Designing a nanobody against an ABM domain protein from Chloroflexota

Our target, an ABM domain-containing protein, or possibly one domain of it: MIARIWRGILRVNVSEDYLRHLGESVIPAYRAAEGNQSIHILLDAQGEFVTILLLSFWESRAALEAFRDPHKLASEAATVYEVAAAEKAAGA

Our starting binder, a nanobody of 114 residues: DVQLQESGGGLVQAGGSLRLSCAASGSILRFNILGWWRQAPGKEREFVARILLPPYKKLADSVKGRFTISIDSAENTLALQMNRLKPEDTAVYYCFADNRNQYWGQGTQVTVSS

Computed backbone of the complex, before any changes:
């Protein structure tokens, strides 16, 4: 299992529009991709700035490399990791 | 230190097209916001178009359907394709980049004659 993390920093005054775009266009593209297991948007607000992480999990490097990410222009801001261990909390 | 340099401005007849380019002294993909603003004589600088990274584009209402903003990562440039130009598009056009610090180009003149 492979994880990809993209990190960006936006000013607060544009972050709401961008988050809406992520939810309406970007997240569905990830979820439709073969081999995508999940995609998460994480936020950390610090004054005038919001740090945004796009965290995605994939079956394999091959699945990730085959993904035609429409947002690949920021690939230098992304790092790919092998997942060494993963556990899910039991359902309530 | 980042330097932005616009090119592609000039004189064009109404209905014509121009393509503006903005070159950066380092990777343009390190910015979270890239865009174009313009200023006509005697007016305040106004928003034309921006692209957020990862890419999400916005254009001013007055230029929607006529202008297109794009990034050429191979050339390391931000572009503004301007079609169906009108005399009211006459202005100095500025390239803009933001990543906690704001950077502006020196501007390129666009003049649209009727």
């Amino acid at each position: 299992m492979i994880a990809r993390i993209w990190r960006g920093i936006l000013r607060v005054n544009v972050s709401e529009d961008y988050l809406r775009h992520l939810g309406e266009s970007v997240i569905p593209a990830y979820r439709a991709a073969e081999g995508n297991q999940s995609i998460h948007i994480l936020l950390d607000a610090q004054g005038e700035f919001v740090t945004i992480l796009l965290l995605s999990f994939w079956e394999s490097r091959a699945a990730l490399e085959a993904f035609r990410d429409p947002h690949k222009l920021a690939s230098e801001a992304a790092t790919v990791y092998e997942v060494a261990a993963a556990e899910k909390a039991a359902g309530a | 230190d980042v330097q932005l340099q616009e090119s592609g401005g000039g004189l064009v007849q109404a209905g014509g097209s121009l393509r503006l380019s903005c070159a950066a002294s380092g990777s343009i993909l390190r910015f979270n916001i890239l865009g174009w603003w313009r200023q006509a004589p005697g007016k305040e600088r106004e928003f034309v178009a921006r692209i957020l990274l990862p890419p999400y584009k916005k254009l001013a209402d007055s230029v929607k359907g006529r202008f297109t903003i794009s990034i050429d990562s191979a050339e390391n440039t931000l572009a503004l394709q301007m079609n169906r130009l009108k005399p009211e598009d006459t202005a100095v056009y500025y390239c803009f980049a933001d990543n906690r610090n704001q950077y502006w180009g020196q501007g390129t003149q666009v003049t649209v004659s009727s």

The site combines strand residues of the target (W6, G8, I9, L10, R11 and F49) with helical residues (V14, D17, Y18, H21 and V26) and H71 in a loop. We number each chain sequentially, without an antibody numbering scheme. All the structures and binding effects here come from calculation, and none from experiment.

Each trial mutates the binder and is compared with the baseline, the best design so far. We begin with the starting nanobody, which the calculation cannot place reliably on the target.

Trial 1. L29S + N32F is predicted to weaken binding. In CDR1, a leucine becomes small and polar while an asparagine becomes aromatic. Neither version has a trustworthy position on the target, so contacts cannot explain the difference. The baseline stays.

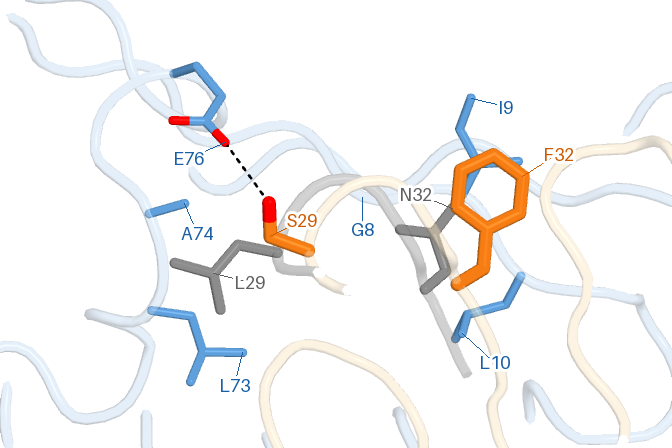
N32F and L29S with the target's G8, I9, L10 and L73, showing old side chains in gray, new ones in orange and target residues in blue. Dashes in these pictures mark polar contacts in a single prediction; a bond that most other predictions lack is treated as absent in the text.

Trial 2. P55S + K58A + D98T is disfavored by the calculation. These mutations relax a proline in CDR2 and remove a charge from each of CDR2 and CDR3. The docking remains uncertain, and we keep none of them.

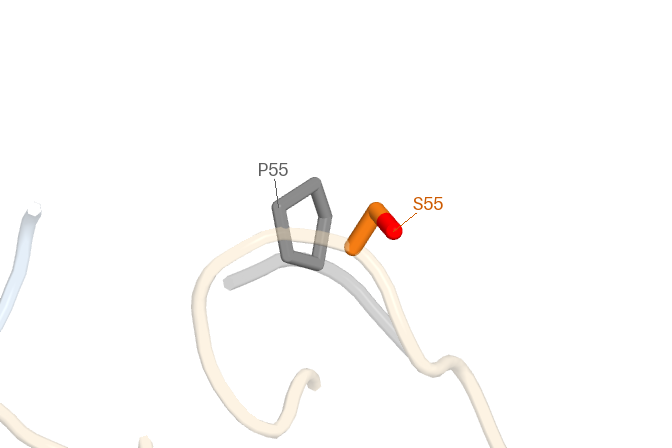
P55S, with the old binder laid onto the new pose and no target residue near enough to draw.

Trial 3. R50K + Y56W + R100V is expected to give a weaker binder. CDR2 gets a shorter basic side chain and a larger ring, while CDR3 trades a positive charge for a branched hydrophobe. No dependable interface emerges, so the baseline holds.

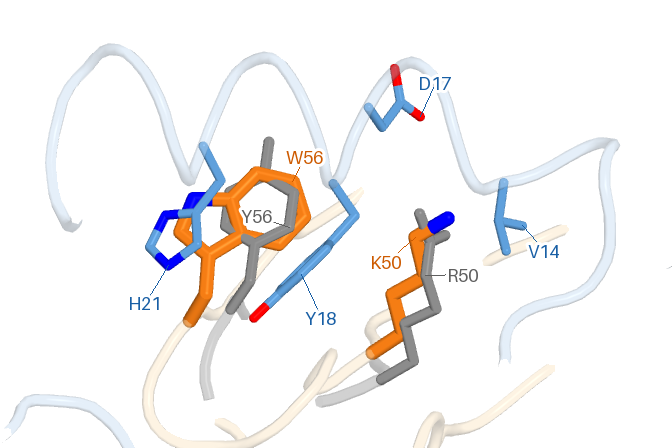
Y56W and R50K with the target's V14, D17, Y18 and H21.

Trial 4. With L29F + D98Q, the complex is predicted to be destabilized. CDR1 gains an aromatic ring, and the CDR3 acid becomes a longer, neutral amide. We have no reliable contacts to compare, and the pair is dropped.

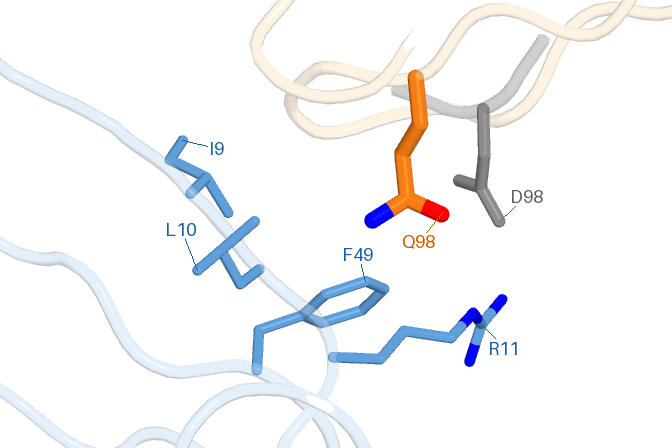
D98Q with the target's I9, L10, R11 and F49.

Trial 5. L52F + K58N + D98Y is predicted to weaken binding. Rings enter CDR2 and CDR3, and a lysine and an aspartate lose their charges. Aromatic groups can bury a lot of surface, but here the binder still finds no definite orientation. We leave the baseline alone.

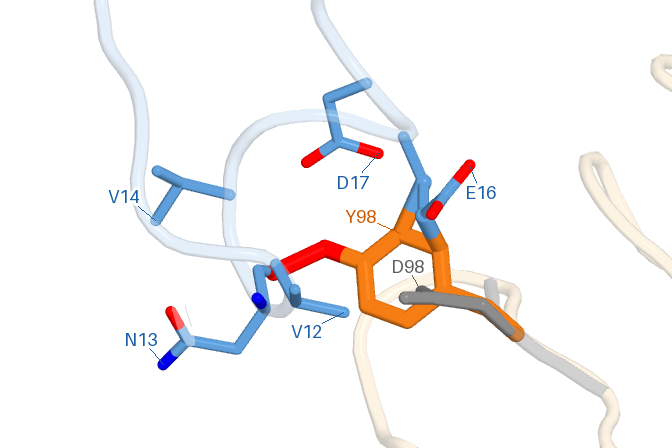
D98Y with the target's V12, N13, V14, E16 and D17, the old binder laid onto the new pose.

Trial 6. For N32I + Y56H, the expectation is a weaker binder. Isoleucine removes a hydrogen-bonding side chain from CDR1, and histidine puts a smaller, more polar ring in CDR2. The placement is too doubtful to tell us which matters, and neither is kept.

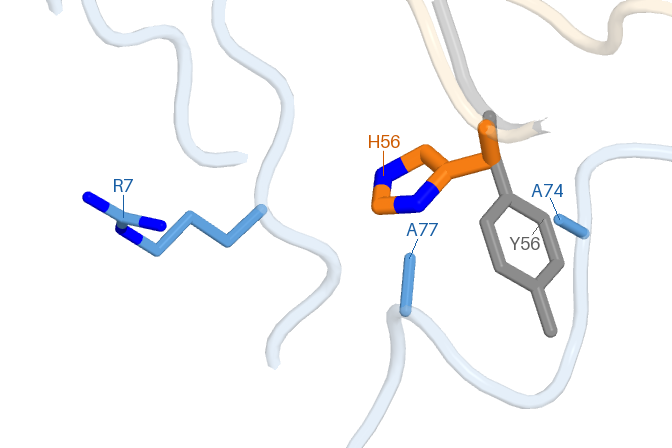
Y56H with the target's R7, A74 and A77, the old binder laid onto the new pose.

Trial 7. I33A + P55Q + D98Q is disfavored by the calculation. A CDR1 hydrophobe shrinks, and glutamines replace the CDR2 proline and the CDR3 acid. The binding mode is unresolved both before and after, and the starting sequence remains the baseline.

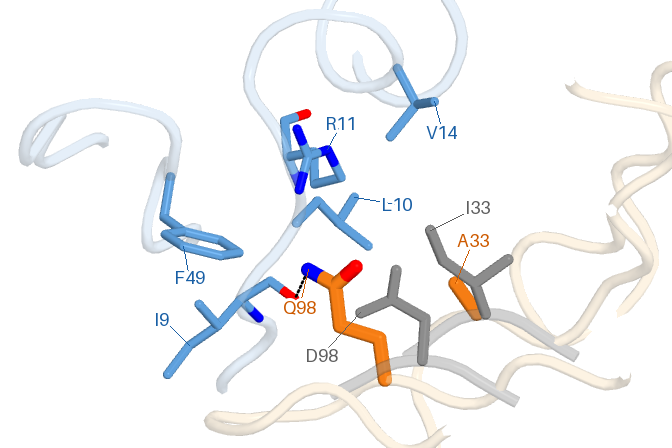
D98Q and I33A with the target's I9, L10, R11, V14 and F49.

Trial 8. R50Y + D98Y is predicted to destabilize the complex, and is set aside. Opposite charges in CDR2 and CDR3 both give way to tyrosine. Every replacement of D98 so far has lost ground, though always alongside other mutations and without a credible structure to explain it.

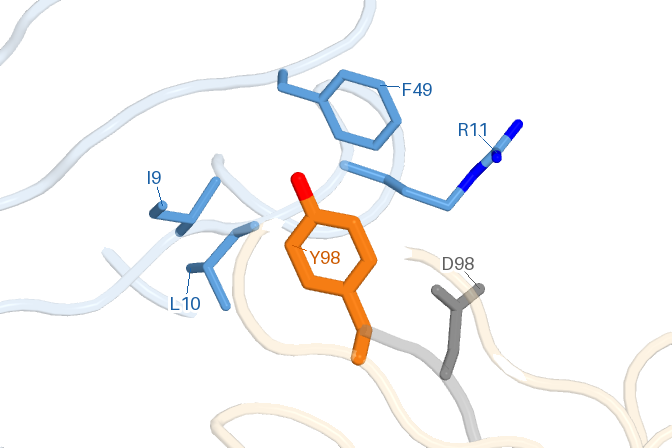
D98Y with the target's I9, L10, R11 and F49.

Trial 9. L52R + P55A + Y56V is expected to be a weaker binder. All three lie in CDR2, where they add a positive charge and remove the proline and tyrosine rings. Where this loop would sit is still an open question, so we stay with the baseline.

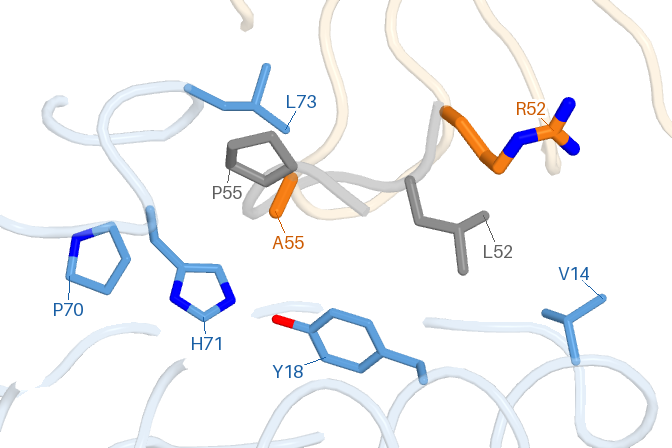
L52R and P55A with the target's V14, Y18, P70, H71 and L73.

Trial 10. P55T + Y56T is disfavored by the calculation. The adjacent threonines give CDR2 small hydroxyl-bearing side chains at the cost of ring surface. They produce no convincing fit to the target and are discarded.

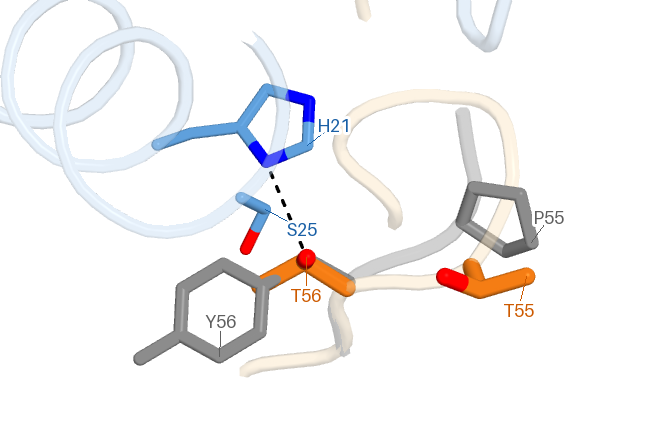
Y56T and P55T with the target's H21 and S25, the old binder laid onto the new pose.

Trial 11. L53V + R100K is predicted to weaken binding. Both mutations are conservative, shortening a hydrophobe in CDR2 and retaining a positive charge in CDR3. The modelled complex is again too uncertain to supply a reason, and the baseline is unchanged.

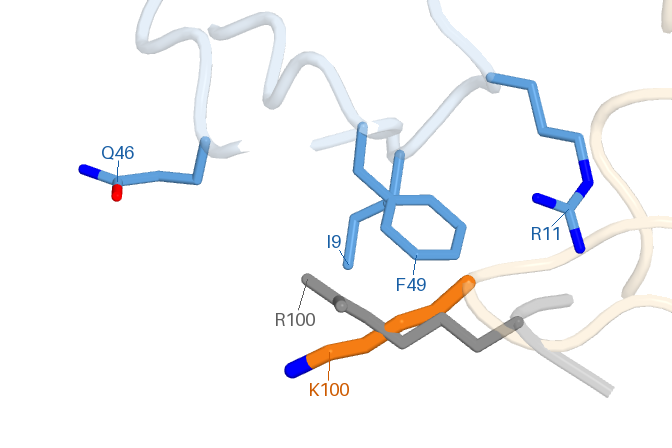
R100K with the target's I9, R11, Q46 and F49.

Trial 12. I33E + P55D is predicted to stabilize the complex, and becomes the baseline. For the first time we have a pose we can interpret. D55 in CDR2 lies against the target's H21 and hydrogen bonds to it, which a proline side chain cannot do. E33 in CDR1 only grazes the target's V14. A carboxylate is a good partner for histidine, and the neutral residues tried at 55 yielded no clear pose, so D55 is a plausible anchor. Still, the two acids arrive together, and we cannot divide the credit.

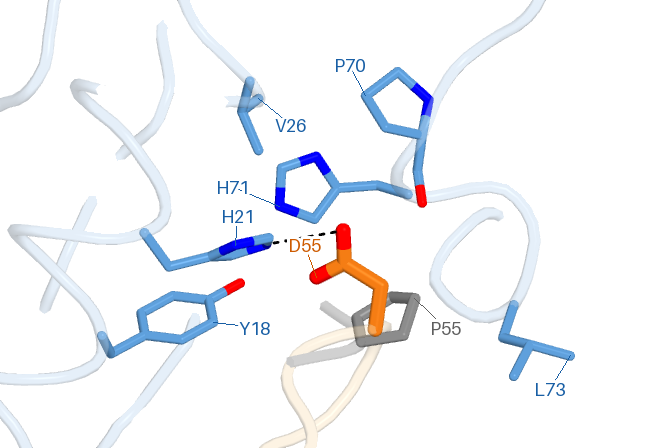
P55D with the target's Y18, H21, V26, P70, H71 and L73.

Trial 13. D98E + R100L is predicted to destabilize the complex greatly. In the baseline, CDR3 holds the target's R11 through a salt bridge from D98 and a backbone hydrogen bond from R100. R100 also rests on the target's I9 and F49, though it sits close to the like charge of R7. After the mutations, the defined pose is gone. Glutamate keeps its charge but reaches farther, which may spoil the salt bridge, or leucine may fit poorly at 100. We retain D98 and R100.

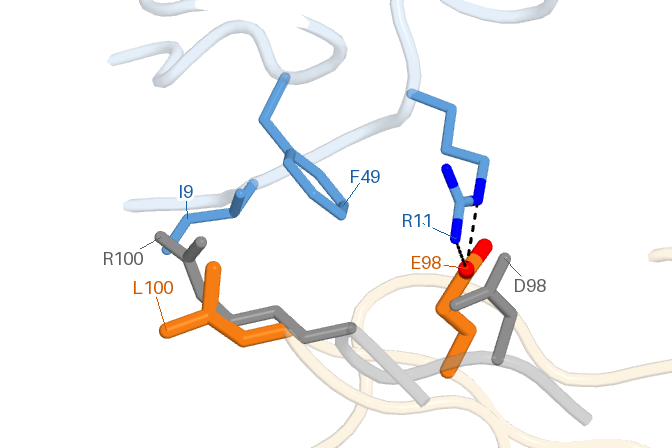
R100L and D98E with the target's I9, R11 and F49.

Trial 14. L29Y + P54S + Y56K is expected to be a much weaker binder. L29 has no lasting contact to lose. In CDR2, however, P54 sits against the target's W6, H71, L73 and A74, while Y56 covers D17, Y18 and H21. The variant can no longer be placed with confidence. Lysine might seem a match for D17, but it lacks tyrosine's flat face, and that loss may contribute alongside the change at 54. The baseline stands.

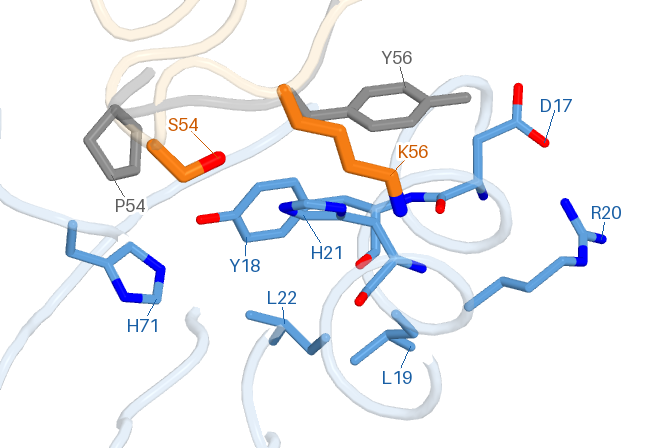
P54S and Y56K with the target's D17, Y18, H21 and H71, the variant laid onto the earlier design's pose.

Trial 15. P54G + R100G + N101R is strongly favored by the calculation, and all three mutations enter the baseline. G54 gives up the proline's contacts, but its neighbor L53 gains packing against the target's W6, G8 and L10. Perhaps glycine's backbone freedom lets the leucine settle onto the strand.

In CDR3, G100 keeps the backbone hydrogen bond to the target's R11, loses the packing on I9 and F49, and removes the positive charge near R7. Valine and leucine also removed that charge in disfavored variants, so small size or flexibility may matter too. R101, like the asparagine before it, merely brushes R11. No variant isolates any one of these mutations.

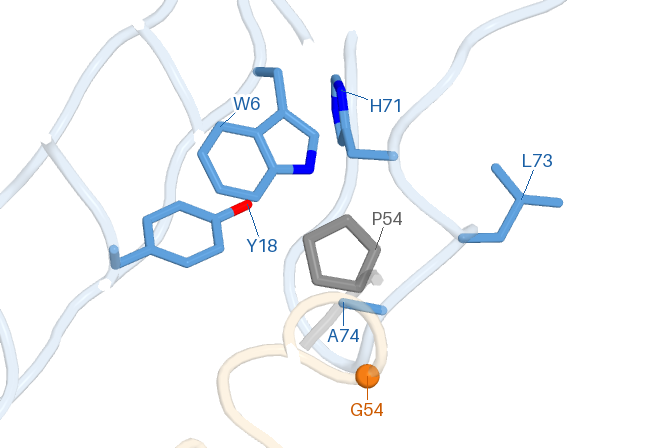
P54G with the target's W6, Y18, H71, L73 and A74.

Trial 16. With E33A + L52R + G54S, binding is predicted to weaken sharply, and we keep the baseline. E33 only skims the target's V14 and G54 makes no persistent contact, but L52 nestles against L10, V14 and Y18. The variant loses its well-defined placement. Putting a charged arginine into that hydrophobic patch is a likely cause, although serine could also restrict the loop, and the acid at 33 may matter more than its contacts suggest.

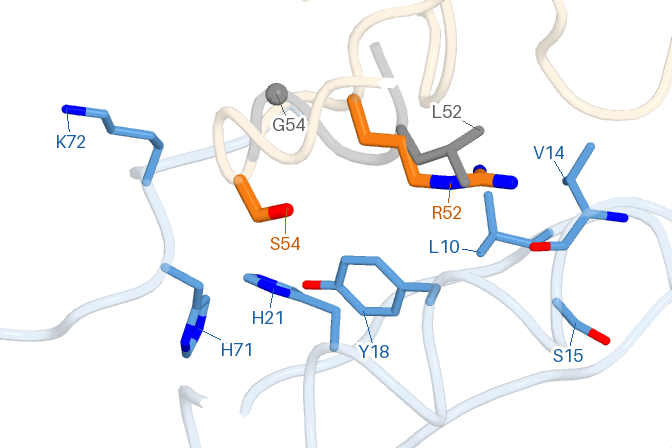
L52R and G54S with the target's L10, V14, Y18, H21 and H71, the variant laid onto the earlier design's pose.

Trial 17. L29R + R30Q + L53V is heavily disfavored by the calculation. The CDR1 positions make no sustained contact before or after. L53 spans the target's W6, G8, L10 and Y18, whereas the shorter valine keeps W6 and Y18 but misses G8 and L10. It adds a backbone hydrogen bond to Y18, yet nearby D55 loses its packing on Y18 and the hydrogen bonds it makes to Y18 and H21 in the baseline. A shorter side chain at 53 seems to shift the whole loop, and the variant is dropped.

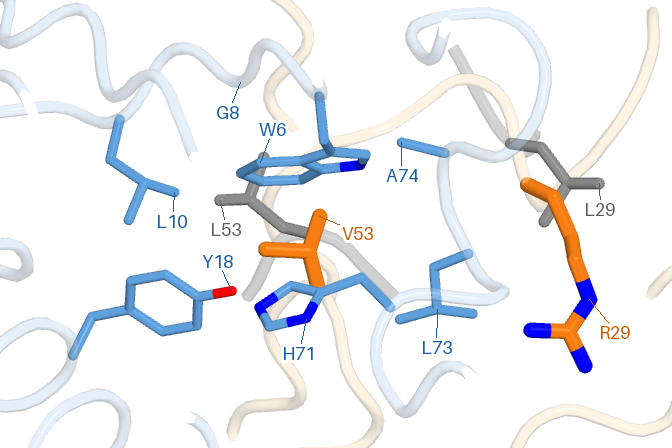
L53V and L29R with the target's W6, G8, L10, Y18 and L73.

Trial 18. L52V + L53I + R101K is predicted to weaken binding substantially, conservative as it looks. V52 still meets the target's L10 and Y18 but no longer V14. I53 keeps W6 and Y18 and picks up L73, while losing G8 and L10. K101 loses the faint touch on R11. The binder's K58 gains packing on D17, but D55 again lets go of Y18 and loses its hydrogen bond to H21. Valine and isoleucine both branch next to the backbone, so the shared pattern suggests that position 53 needs leucine's shape as well as its hydrophobicity. We keep the baseline.

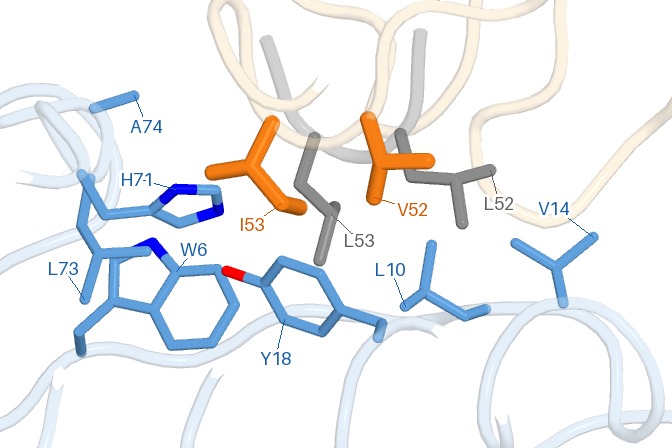
L53I and L52V with the target's W6, L10, V14, Y18 and L73.

Trial 19. R30K + D55Y is expected to give a weaker binder. Position 30 has no regular partner with either side chain. Y55 retains the aspartate's hydrogen bonds to the target's Y18 and H21, adds another to H71, and extends its packing to P70. The binder's Y56 also gains a hydrogen bond to D17, while L52 loses contact with Y18. These contacts do not readily explain the result, though the lost charge or the disturbed leucine may outweigh the gains. Neither mutation is kept.

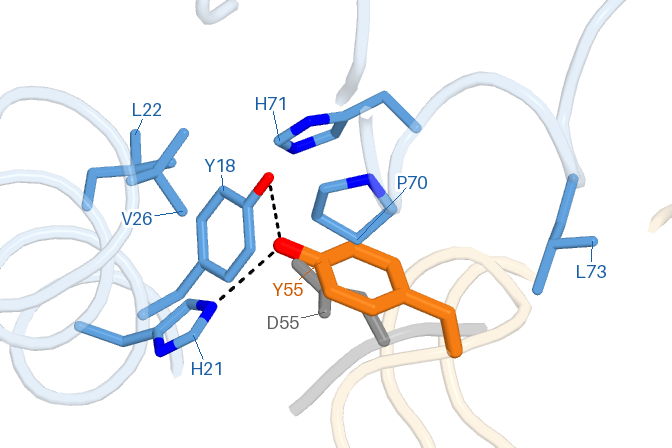
D55Y with the target's Y18, H21, V26, P70 and H71.

The best design overall comes from trial 15 and carries I33E + P54G + P55D + R100G + N101R. It is predicted to bind much more strongly than the start, with moderate confidence in the interface.

Its sequence: DVQLQESGGGLVQAGGSLRLSCAASGSILRFNELGWWRQAPGKEREFVARILLGDYKKLADSVKGRFTISIDSAENTLALQMNRLKPEDTAVYYCFADNGRQYWGQGTQVTVSS

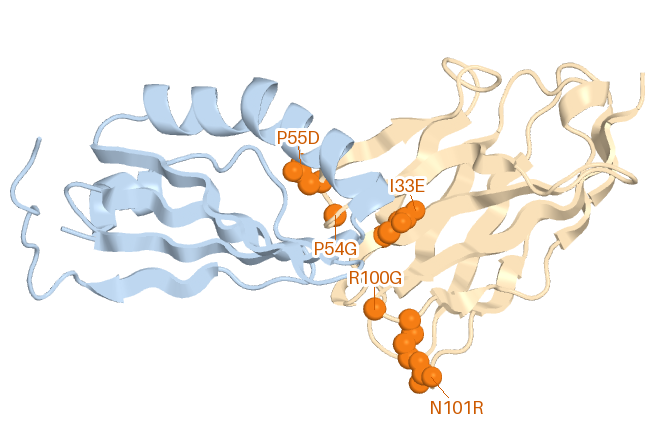
The whole final complex, with the target in pale blue, the binder in pale orange and the side chains that differ from the start as orange spheres.

So what does this target want? The predictions favor a CDR2 with leucines at 52 and 53, covering the target's W6, G8, L10, V14 and Y18, followed by a flexible glycine at 54. They favor a compact acid at 55 to hydrogen bond with Y18 and H21, and a tyrosine at 56 lying across D17, Y18 and H21. The binder's K58 supplies a salt bridge to D17, and R50 rests on V14.

Along the target's strand, the favored design uses N32 to hydrogen bond with the backbone of I9. Its CDR3 gathers around R11, with an aspartate at 98 for the salt bridge, a glycine at 100 bonding through its backbone, and Q102 packing alongside. E33 and R101 arrive with predicted gains but have no clear role of their own.

The calculations argue against charge at 52, shorter or beta-branched side chains at 52 and 53, swapping D55 for a bulky ring, and replacing Y56 or D98. Every trial changes several residues, so these preferences are inferences from combinations.